# Reading an antibody interface on a Caldilineae cupin

One arginine on a strand of the target meets the starting antibody through backbone hydrogen bonds and a salt bridge, while also lying close to another positive charge. It belongs to a cupin domain-containing protein from Caldilineae, possibly shown here as a single domain. All structures and binding outcomes below come from computation, and none has been measured.

Target sequence: MKVFPLSERVDRTGEVALGPDESGTLTTYLIYGKLAPGETGRRLRPGEGREEILFVIEGTVRLEGAGRSDITCHSGWAVALPEGSDLWLSNLTSRPAQYVIAGGFTEPARFLQELQREARREQLQRES

Starting antibody Fv: VH: EVQLVESGGGLVQPGRSLRLSCAASGFFVYSSDMHWVRQAPGKGLEWVSGIDWPRDSKGYADSVKGRFTISRDNAKNSLYLQMNSLRAEDTALYYCAKAINSVEPGNNPLRVWGQGTMVTVSS VL: DIQMTQSPSSVSASVGDRVTITCRATQGIEEDLAWYQQKPGKAPKLLIYAASSLESGVPSRFSGSGSGTDFTLTISSLQPEDFATYYCQQLYSEPWTFGGGTKVEIK

Backbone model:
Amino acid sequence: MKVFPLSERVDRTGEVALGPDESGTLTTYLIYGKLAPGETGRRLRPGEGREEILFVIEGTVRLEGAGRSDITCHSGWAVALPEGSDLWLSNLTSRPAQYVIAGGFTEPARFLQELQREARREQLQRES
Amino acid sequence: EVQLVESGGGLVQPGRSLRLSCAASGFFVYSSDMHWVRQAPGKGLEWVSGIDWPRDSKGYADSVKGRFTISRDNAKNSLYLQMNSLRAEDTALYYCAKAINSVEPGNNPLRVWGQGTMVTVSS
Amino acid sequence: DIQMTQSPSSVSASVGDRVTITCRATQGIEEDLAWYQQKPGKAPKLLIYAASSLESGVPSRFSGSGSGTDFTLTISSLQPEDFATYYCQQLYSEPWTFGGGTKVEIK
Repeated sequence: MKVFPLSERVDRTGEVALGPDESGTLTTYLIYGKLAPGETGRRLRPGEGREEILFVIEGTVRLEGAGRSDITCHSGWAVALPEGSDLWLSNLTSRPAQYVIAGGFTEPARFLQELQREARREQLQRES
Repeated sequence: EVQLVESGGGLVQPGRSLRLSCAASGFFVYSSDMHWVRQAPGKGLEWVSGIDWPRDSKGYADSVKGRFTISRDNAKNSLYLQMNSLRAEDTALYYCAKAINSVEPGNNPLRVWGQGTMVTVSS
Repeated sequence: DIQMTQSPSSVSASVGDRVTITCRATQGIEEDLAWYQQKPGKAPKLLIYAASSLESGVPSRFSGSGSGTDFTLTISSLQPEDFATYYCQQLYSEPWTFGGGTKVEIK
């Protein structure tokens, strides 16, 4: 079992993502993010076939979408980001904010079936 | 077995379009950082385009920006490069590659490469 | 954009020689550098990542060093199968530029 110190690995984008390449998980991923005081314009958009939940660890963030009123998310609060969500994240406060995003695939059965087809193909090749 | 197989190359006239495909096996394209790298005959490697994970941000070299579009199709486990307004200088062997997505910054080398598909742009 | 300059552009060496290839960035890239080997008619193969980390399955005669702007790939004892062209790539910022390559020829 490997431990990933994500809070110490945030890159120049302000985030770090743990995914299947390193985690060994198949259907879930985690993003850790830091948002500096006054930072604006960080886009939150789950990719195709993905959905996310944002959870604020520390601080306060503002979420903004086209044609919608701003939403404020405080420490300990969560926002669901279904597939197709397209929002902007800001920290308009004087204190840093930290969050995690739990993400997953919206069609996990299809994902697993594809992985199983690849494994079966390789097994048949060994046996022939 | 982790594998990438490119297709869709060929001979085309300048100004025309071509779509390259890259079929992946042994891993999933939608959870991977994927790239196109080209190599003109007798020349070095040139990064062309990439699509990252998990944010699906797309990047392009200046020489192709506005003409090429990278995309992926999760259902077919495939990566694409749409190449419009082709020029003679786009003539190259086009490789599909998978980078490692690592929590360590800057540790995203191109670990898996296909064998390439040749694009020739000439009158 | 970060440009990567490799030197020398080619080198002729004998089996058993120590070969050193350098790569220089136009700005600091920390340790965000990879090295690739490409043999004629083949796709590139990853050798070194994070400037100095050896990729699994790569012989220990290959080593990488450097940080900031100056990087080195060393082959401690050149073997016949090491006849190839070697490329560096910076992974600090987009676009993910490659060096111009260094062709290693066996005398």

Numbering runs sequentially along each chain rather than following an antibody scheme. Antibody residues carry HC (heavy chain) or LC (light chain). All others, including that arginine, R50, are the target's. Each design is made from, and compared with, the current lead, the best design so far.

## Design 1: HC A99L

Swap in HC A99L and the antibody is predicted to bind more strongly. This CDR-H3 position only grazes D21 as either alanine or leucine, so its own contacts do not explain the gain. Elsewhere, LC E30 forms a new salt bridge with R12. This becomes the current lead.

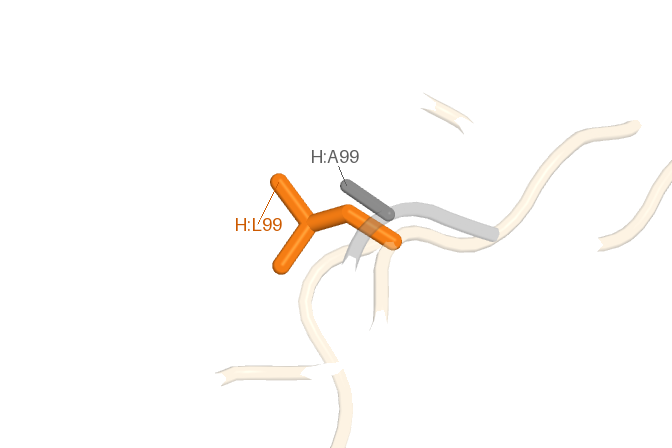
HC A99L, with the old side chain gray and the new one orange; target residues, blue in close-ups, are too distant to be drawn here. Only one of the repeated predictions is pictured each time, with dashes for its possible hydrogen bonds; the text goes by what most predictions agree on, which may be fewer bonds.

## Design 2: HC G26Y and HC S102N

For HC G26Y with HC S102N, the predicted binding outlook is strongly negative. In CDR-H1, glycine skims E118, whereas tyrosine rests against E122 and hydrogen-bonds to it. In CDR-H3, asparagine gives up the serine's hydrogen bond to E22, and neighboring contacts with D21 disappear. Those losses may outweigh the new tyrosine contact. Neither change is kept.

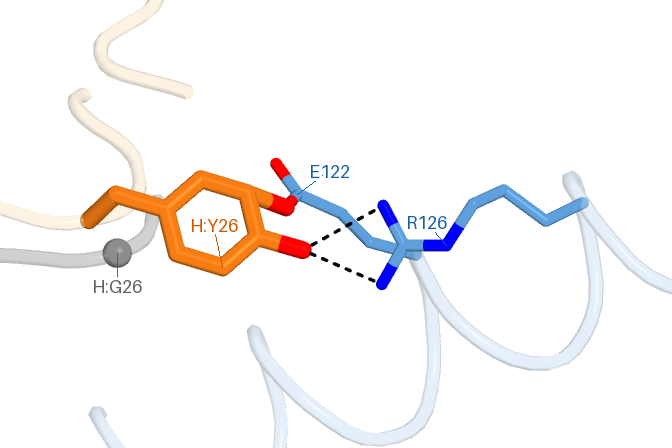
HC G26Y with target E122 and R126.

## Design 3: HC R55V and LC Y92W

With HC R55V and LC Y92W, the modelled grip is much weaker. The CDR-H2 arginine forms salt bridges with E15 and E52, which uncharged valine cannot do; it touches R43 instead. The CDR-L3 tryptophan still lies against R12 but loses the backbone hydrogen bond to it. Lost charge pairing is a plausible cause, though either change could contribute. The current lead stands.

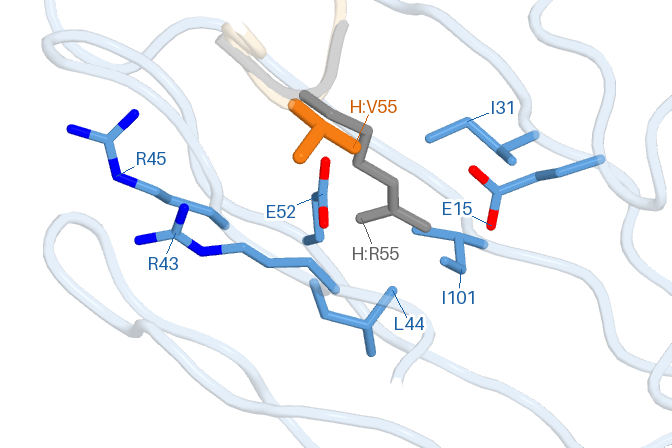
HC R55V with target residues including E15, R43 and E52.

## Design 4: HC R55H and HC E104I

Against the current lead, HC R55H plus HC E104I is predicted to bind far worse. Histidine hydrogen-bonds to E15, and through its backbone to R45, but the arginine's salt bridges are gone. In CDR-H3, isoleucine merely brushes R9, where glutamate both nestles and pairs charges. The design probably pays for removing complementary charges, and both changes are dropped.

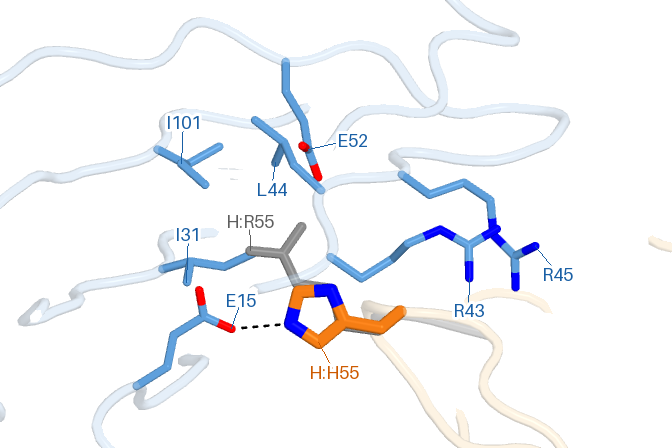
HC R55H with target residues including E15, R45 and E52.

## Design 5: HC R55Q and HC I100V

Introduce HC R55Q and HC I100V, and the antibody ends up a weaker predicted binder. Valine preserves the isoleucine's contact with D21. Neutral glutamine makes a backbone hydrogen bond to R45 but forfeits the salt bridges to E15 and E52, which makes it the likelier culprit. The current lead is unchanged.

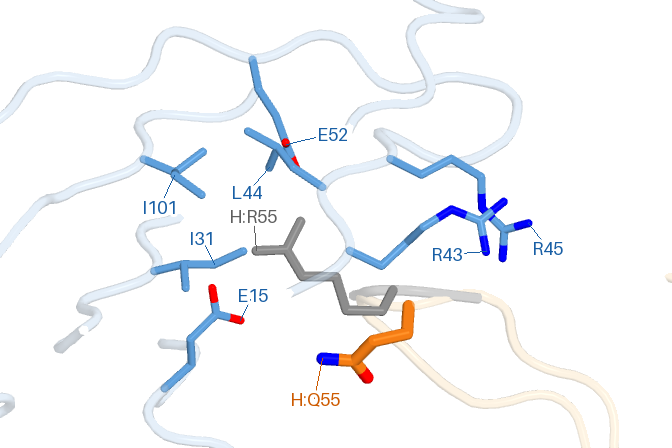
HC R55Q with target residues including E15, R45 and E52.

## Design 6: HC D33S and HC P54L

The computed binding outlook for HC D33S with HC P54L is positive. HC position 33, in CDR-H1, has no lasting target contact either way. In CDR-H2, proline touches A17 and I31, while leucine reaches Y29 and I31 and retains the backbone hydrogen bond to R50. Neighboring HC W53 gains its own backbone bond to R50, although HC D56 loses its salt bridge there.

Leucine may fit this hydrophobic strand surface better, but the pairing prevents us from crediting it alone. Both changes enter the current lead.

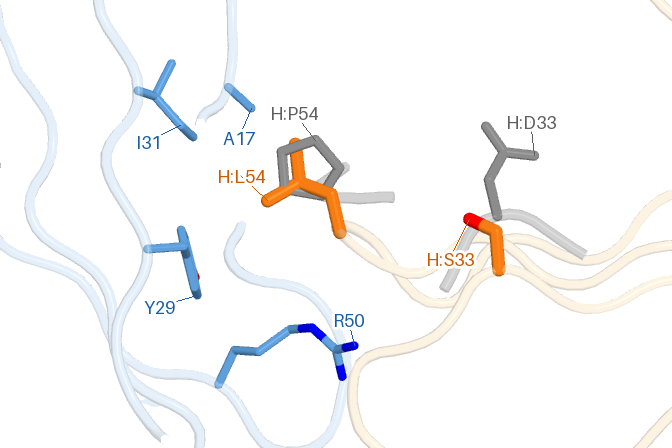
HC P54L and HC D33S with target A17, Y29, I31 and R50.

## Design 7: HC D56T and HC S57D

With HC D56T and HC S57D, the antibody is expected to grip the target better. The old aspartate sits near the like-charged E48. Threonine instead settles against G47, E48 and R50 and hydrogen-bonds to the E48 backbone. Next door, an unengaged serine becomes an aspartate that forms a salt bridge with R45, and HC R55 also engages R45.

Moving the negative charge one step along CDR-H2 seems to exchange repulsion for attraction. Both changes are carried forward.

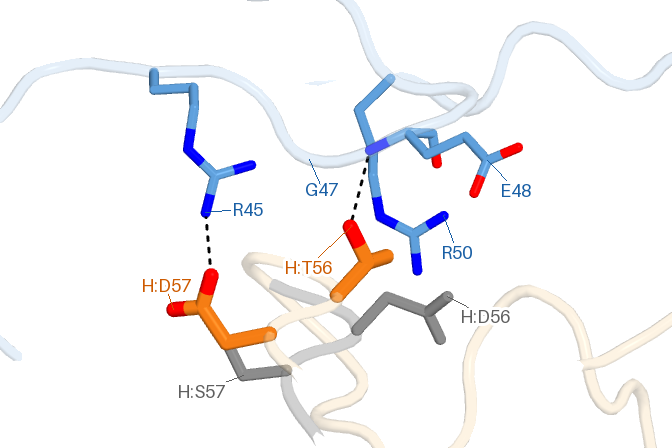
HC D56T and HC S57D with target R45, G47, E48 and R50.

## Design 8: HC F28Y and LC Y92K

Compared with the current lead, HC F28Y plus LC Y92K gives about the same predicted binding. The CDR-H1 ring moves from R110 and F111 to L26 and L115. Lysine stays against R12 but loses the backbone hydrogen bond and brings like charges together. The contacts do not show why this costs so little. Neither change is adopted.

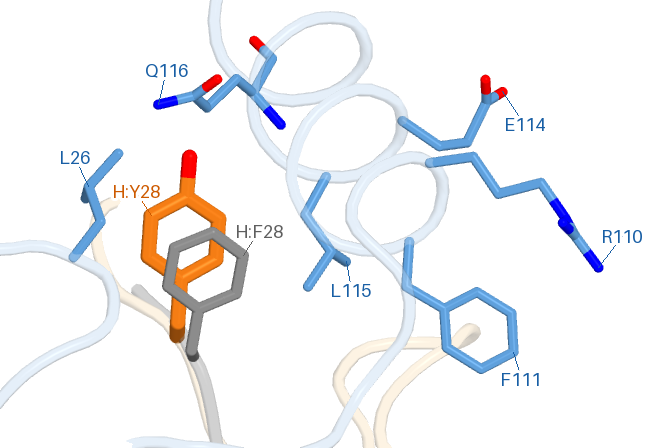
HC F28Y with target residues including L26, R110, F111 and L115.

## Design 9: HC R55K and HC I100P

Swap in HC R55K and HC I100P, and predicted binding falls sharply. Arginine here lies along R45, hydrogen-bonds with it and pairs with E52; lysine holds none of these contacts. Proline retains only a glancing touch on D21, and HC Y30 and HC W53 lose their backbone bonds to R50. Positive charge alone may not replace arginine's broad hydrogen-bonding group, though proline could also distort CDR-H3. Both changes are discarded.

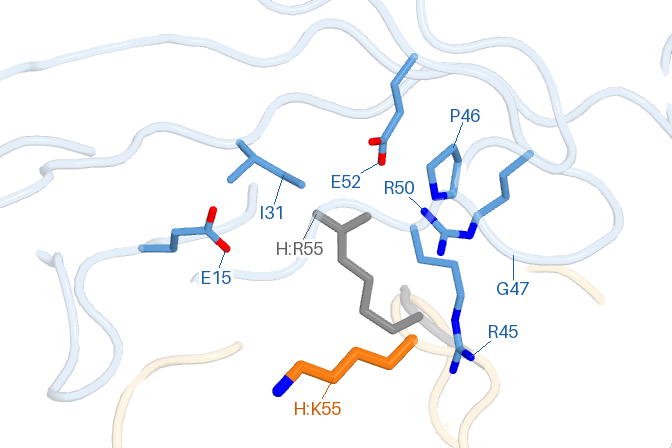
HC R55K with target residues including R45, R50 and E52.

## Design 10: HC S102D

For HC S102D, the predicted binding outlook is negative. Serine's hydroxyl can donate a hydrogen bond to E22, whereas aspartate brings a like charge and makes no lasting contact. Adjacent HC V103 also pulls away from L6, R9 and V16. Since neutral asparagine loses the E22 bond too, serine's size and geometry probably matter as well as charge. Serine stays.

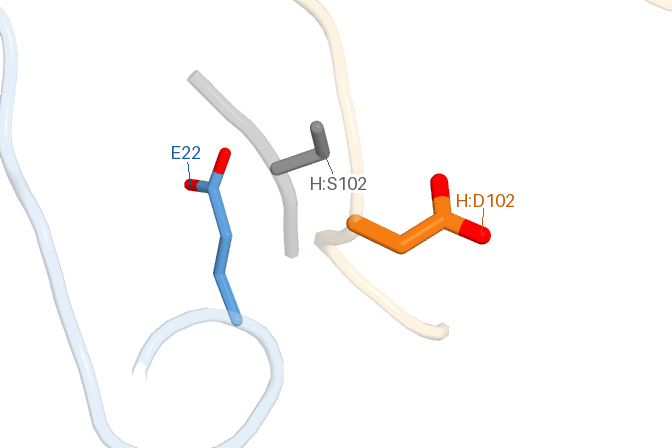
HC S102D with target E22.

## Design 11: HC T56V and HC L99G

With HC T56V and HC L99G, the computed grip is much weaker. Valine resembles threonine without its hydroxyl: it still touches G47 and E48 but loses the hydrogen bond to the E48 backbone and the contact with R50. Glycine, like leucine, only skims D21, but may loosen CDR-H3. Either could explain the drop, and the current lead holds.

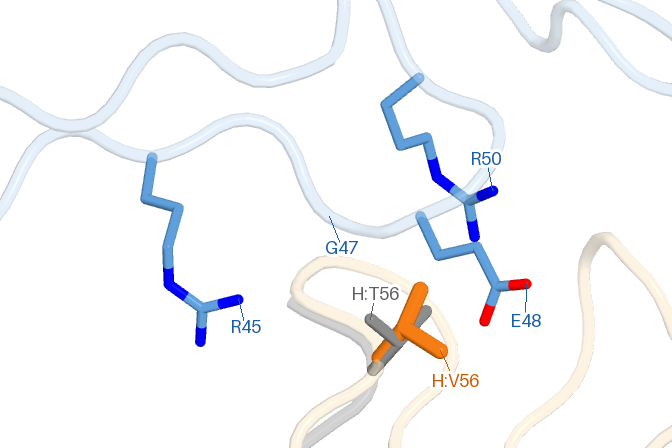
HC T56V with target R45, G47, E48 and R50.

## Design 12: HC N101H

Set beside the current lead, HC N101H is predicted to bind about equally well. Histidine preserves the asparagine's backbone hydrogen bond to D21, leans against that residue and adds a bond to the A17 backbone. Extra contacts need not bring a net gain; the shared backbone bond may be what counts. Asparagine remains.

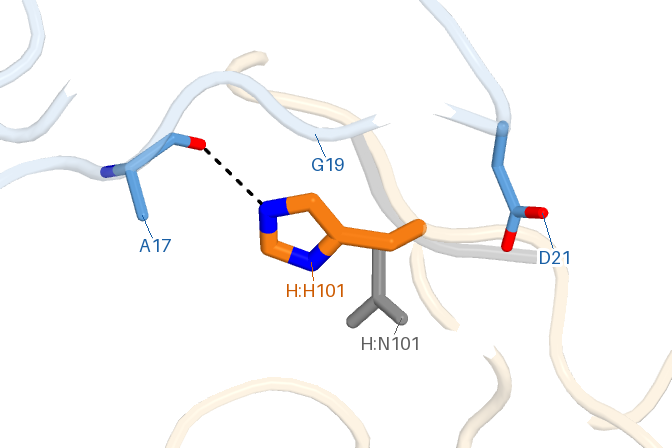
HC N101H with target A17, G19 and D21.

## Design 13: HC L54P and HC I100V

Put in HC L54P and HC I100V, and the antibody becomes a much weaker predicted binder. Valine again maintains contact with D21. Proline trades Y29 for A17, and CDR-H2 rearranges: HC W53 loses its bond to R50 and HC R55 its bonds to R45, while other polar contacts form. This supports a role for leucine in seating the loop, although valine's effect is not isolated. Neither change is retained.

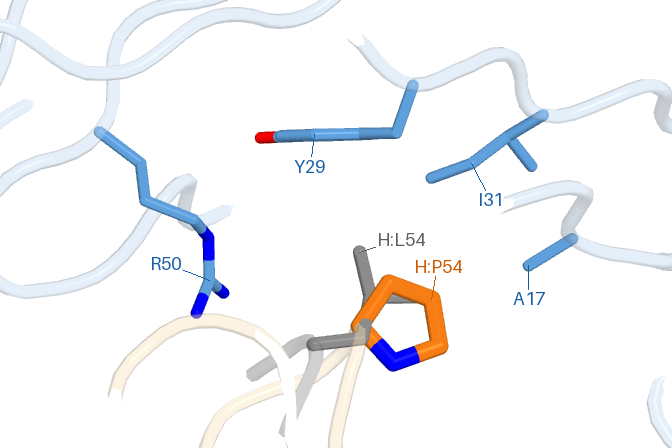
HC L54P with target A17, Y29, I31 and R50.

## Design 14: HC G26H and HC L54D

The modelled binding outlook for HC G26H with HC L54D is strongly negative. HC position 26 stays clear of the target before and after. Aspartate abandons leucine's contacts with Y29 and I31 and its backbone bond to R50, only grazing A17 and R50, and the antibody shifts on the target. A short, charged side chain probably suits this hydrophobic patch poorly. The current lead stays.

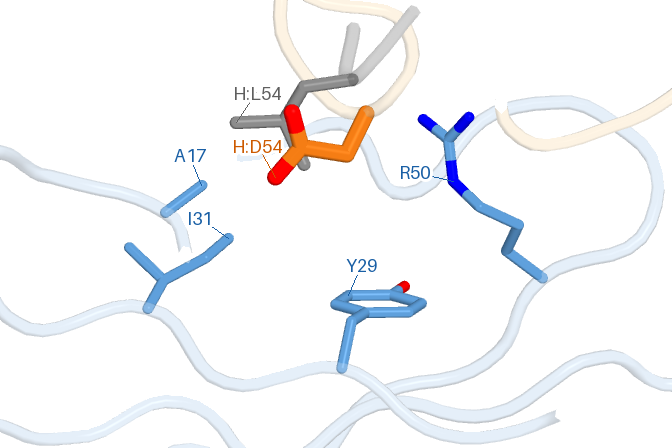
HC L54D with target A17, Y29, I31 and R50.

## Design 15: HC W53S

With HC W53S, the predicted grip is far weaker. Tryptophan spreads across A17, G19, P20, Y29 and F105, and its backbone bonds to R50. Serine maintains none of this, and HC R55 lets go of R45. Because this change is made alone, it is good evidence that the large ring anchors CDR-H2. Tryptophan is retained.

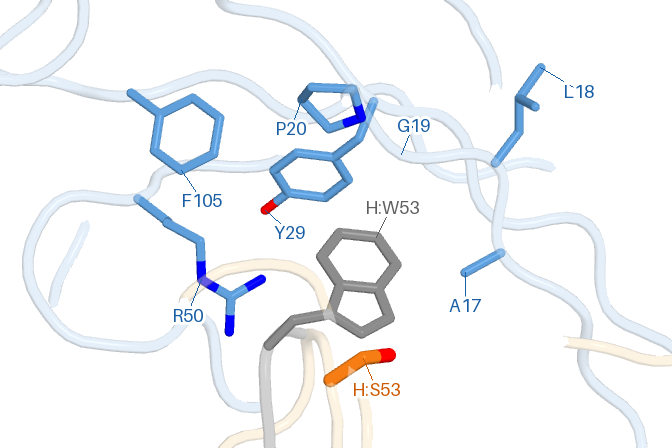
HC W53S with target residues including A17, P20, Y29, R50 and F105.

## Design 16: HC F28Y and HC Y30F

Relative to the current lead, HC F28Y plus HC Y30F leaves expected binding about level. The new tyrosine again leaves R110 and F111 for L26. The new phenylalanine loses the hydrogen bond to the L26 backbone but preserves the F105 contact and its own backbone bond to R50. The rings seem to matter more than their hydroxyls. Neither change is carried forward.

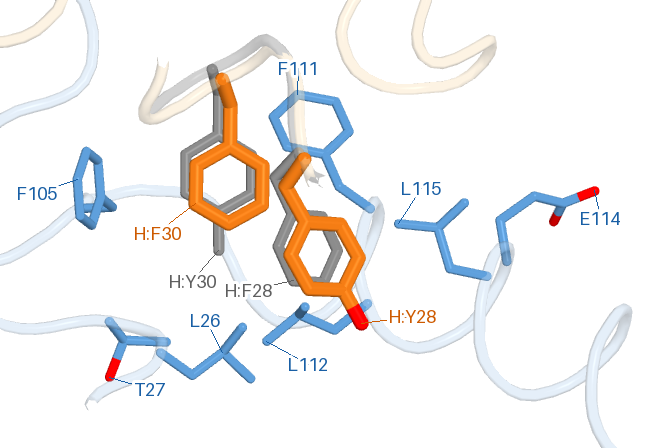
HC Y30F and HC F28Y with target residues including L26, F105 and F111.

## Design 17: HC V103Q and HC P105Y

Swap in HC V103Q and HC P105Y, and predicted binding weakens greatly. Glutamine touches R9 and hydrogen-bonds to E22 but surrenders valine's hydrophobic contacts with L6, V16 and L18. Where proline just brushes R9, tyrosine lies along E8 through D11 and hydrogen-bonds to the target backbone. Nearby contacts with D21 also disappear. The new contacts apparently cannot offset an unseated CDR-H3, and both changes are dropped.

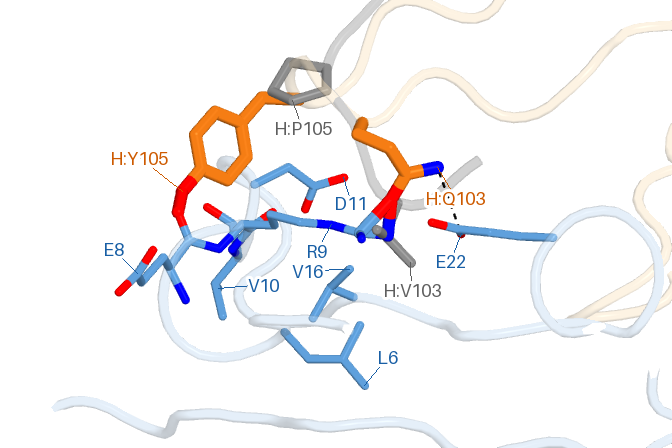
HC V103Q and HC P105Y with target residues including L6, E8, R9, V16 and E22.

## The final design

Design 7 is the best overall, carrying HC D33S, P54L, D56T, S57D and A99L. It is predicted to bind far better than the starting antibody, with a confidently modelled interface.

Final sequence: VH: EVQLVESGGGLVQPGRSLRLSCAASGFFVYSSSMHWVRQAPGKGLEWVSGIDWLRTDKGYADSVKGRFTISRDNAKNSLYLQMNSLRAEDTALYYCAKLINSVEPGNNPLRVWGQGTMVTVSS VL: DIQMTQSPSSVSASVGDRVTITCRATQGIEEDLAWYQQKPGKAPKLLIYAASSLESGVPSRFSGSGSGTDFTLTISSLQPEDFATYYCQQLYSEPWTFGGGTKVEIK

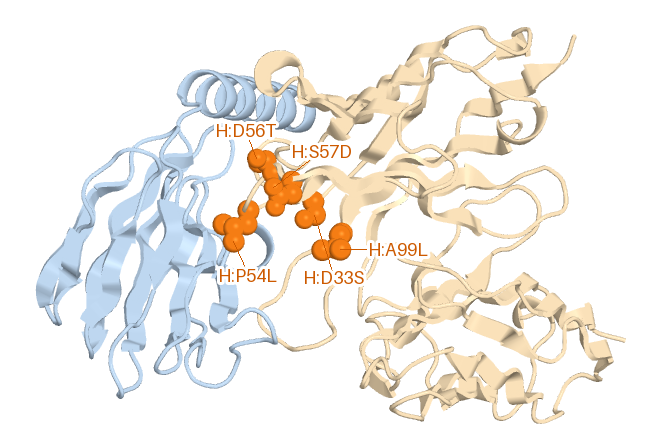
The final complex, with the target pale blue, the antibody pale orange and side chains that differ from the start as orange spheres.

## What this target wants from a binder

In CDR-H2, the predictions favor a large aromatic at HC 53 and leucine at HC 54 over the surface around A17, Y29 and I31, with both backbones bonding to R50. They favor arginine at HC 55 for E52 and R45, threonine at HC 56 for the E48 backbone, and an acid at HC 57 for R45.

In CDR-H3, they favor a small hydroxyl at HC 102 for E22, a hydrophobic side chain at HC 103 for L6, V16 and L18, and an acid at HC 104 for R9. Leucine is preferred at HC 99 for reasons the contacts leave open. HC K98 pairs with D21, and LC E30 and LC D32 with R12, though these positions are never varied. HC 28 and HC 30 appear to accept either phenylalanine or tyrosine, and HC 101 accepts histidine.

The predictions argue against shrinking HC W53, replacing HC R55 even with lysine, putting polar side chains on the hydrophobic patches, and placing acids beside E22 or E48. Most of these preferences come from paired changes, so the isolated results at HC 53, 99, 101 and 102 are the easiest to trust.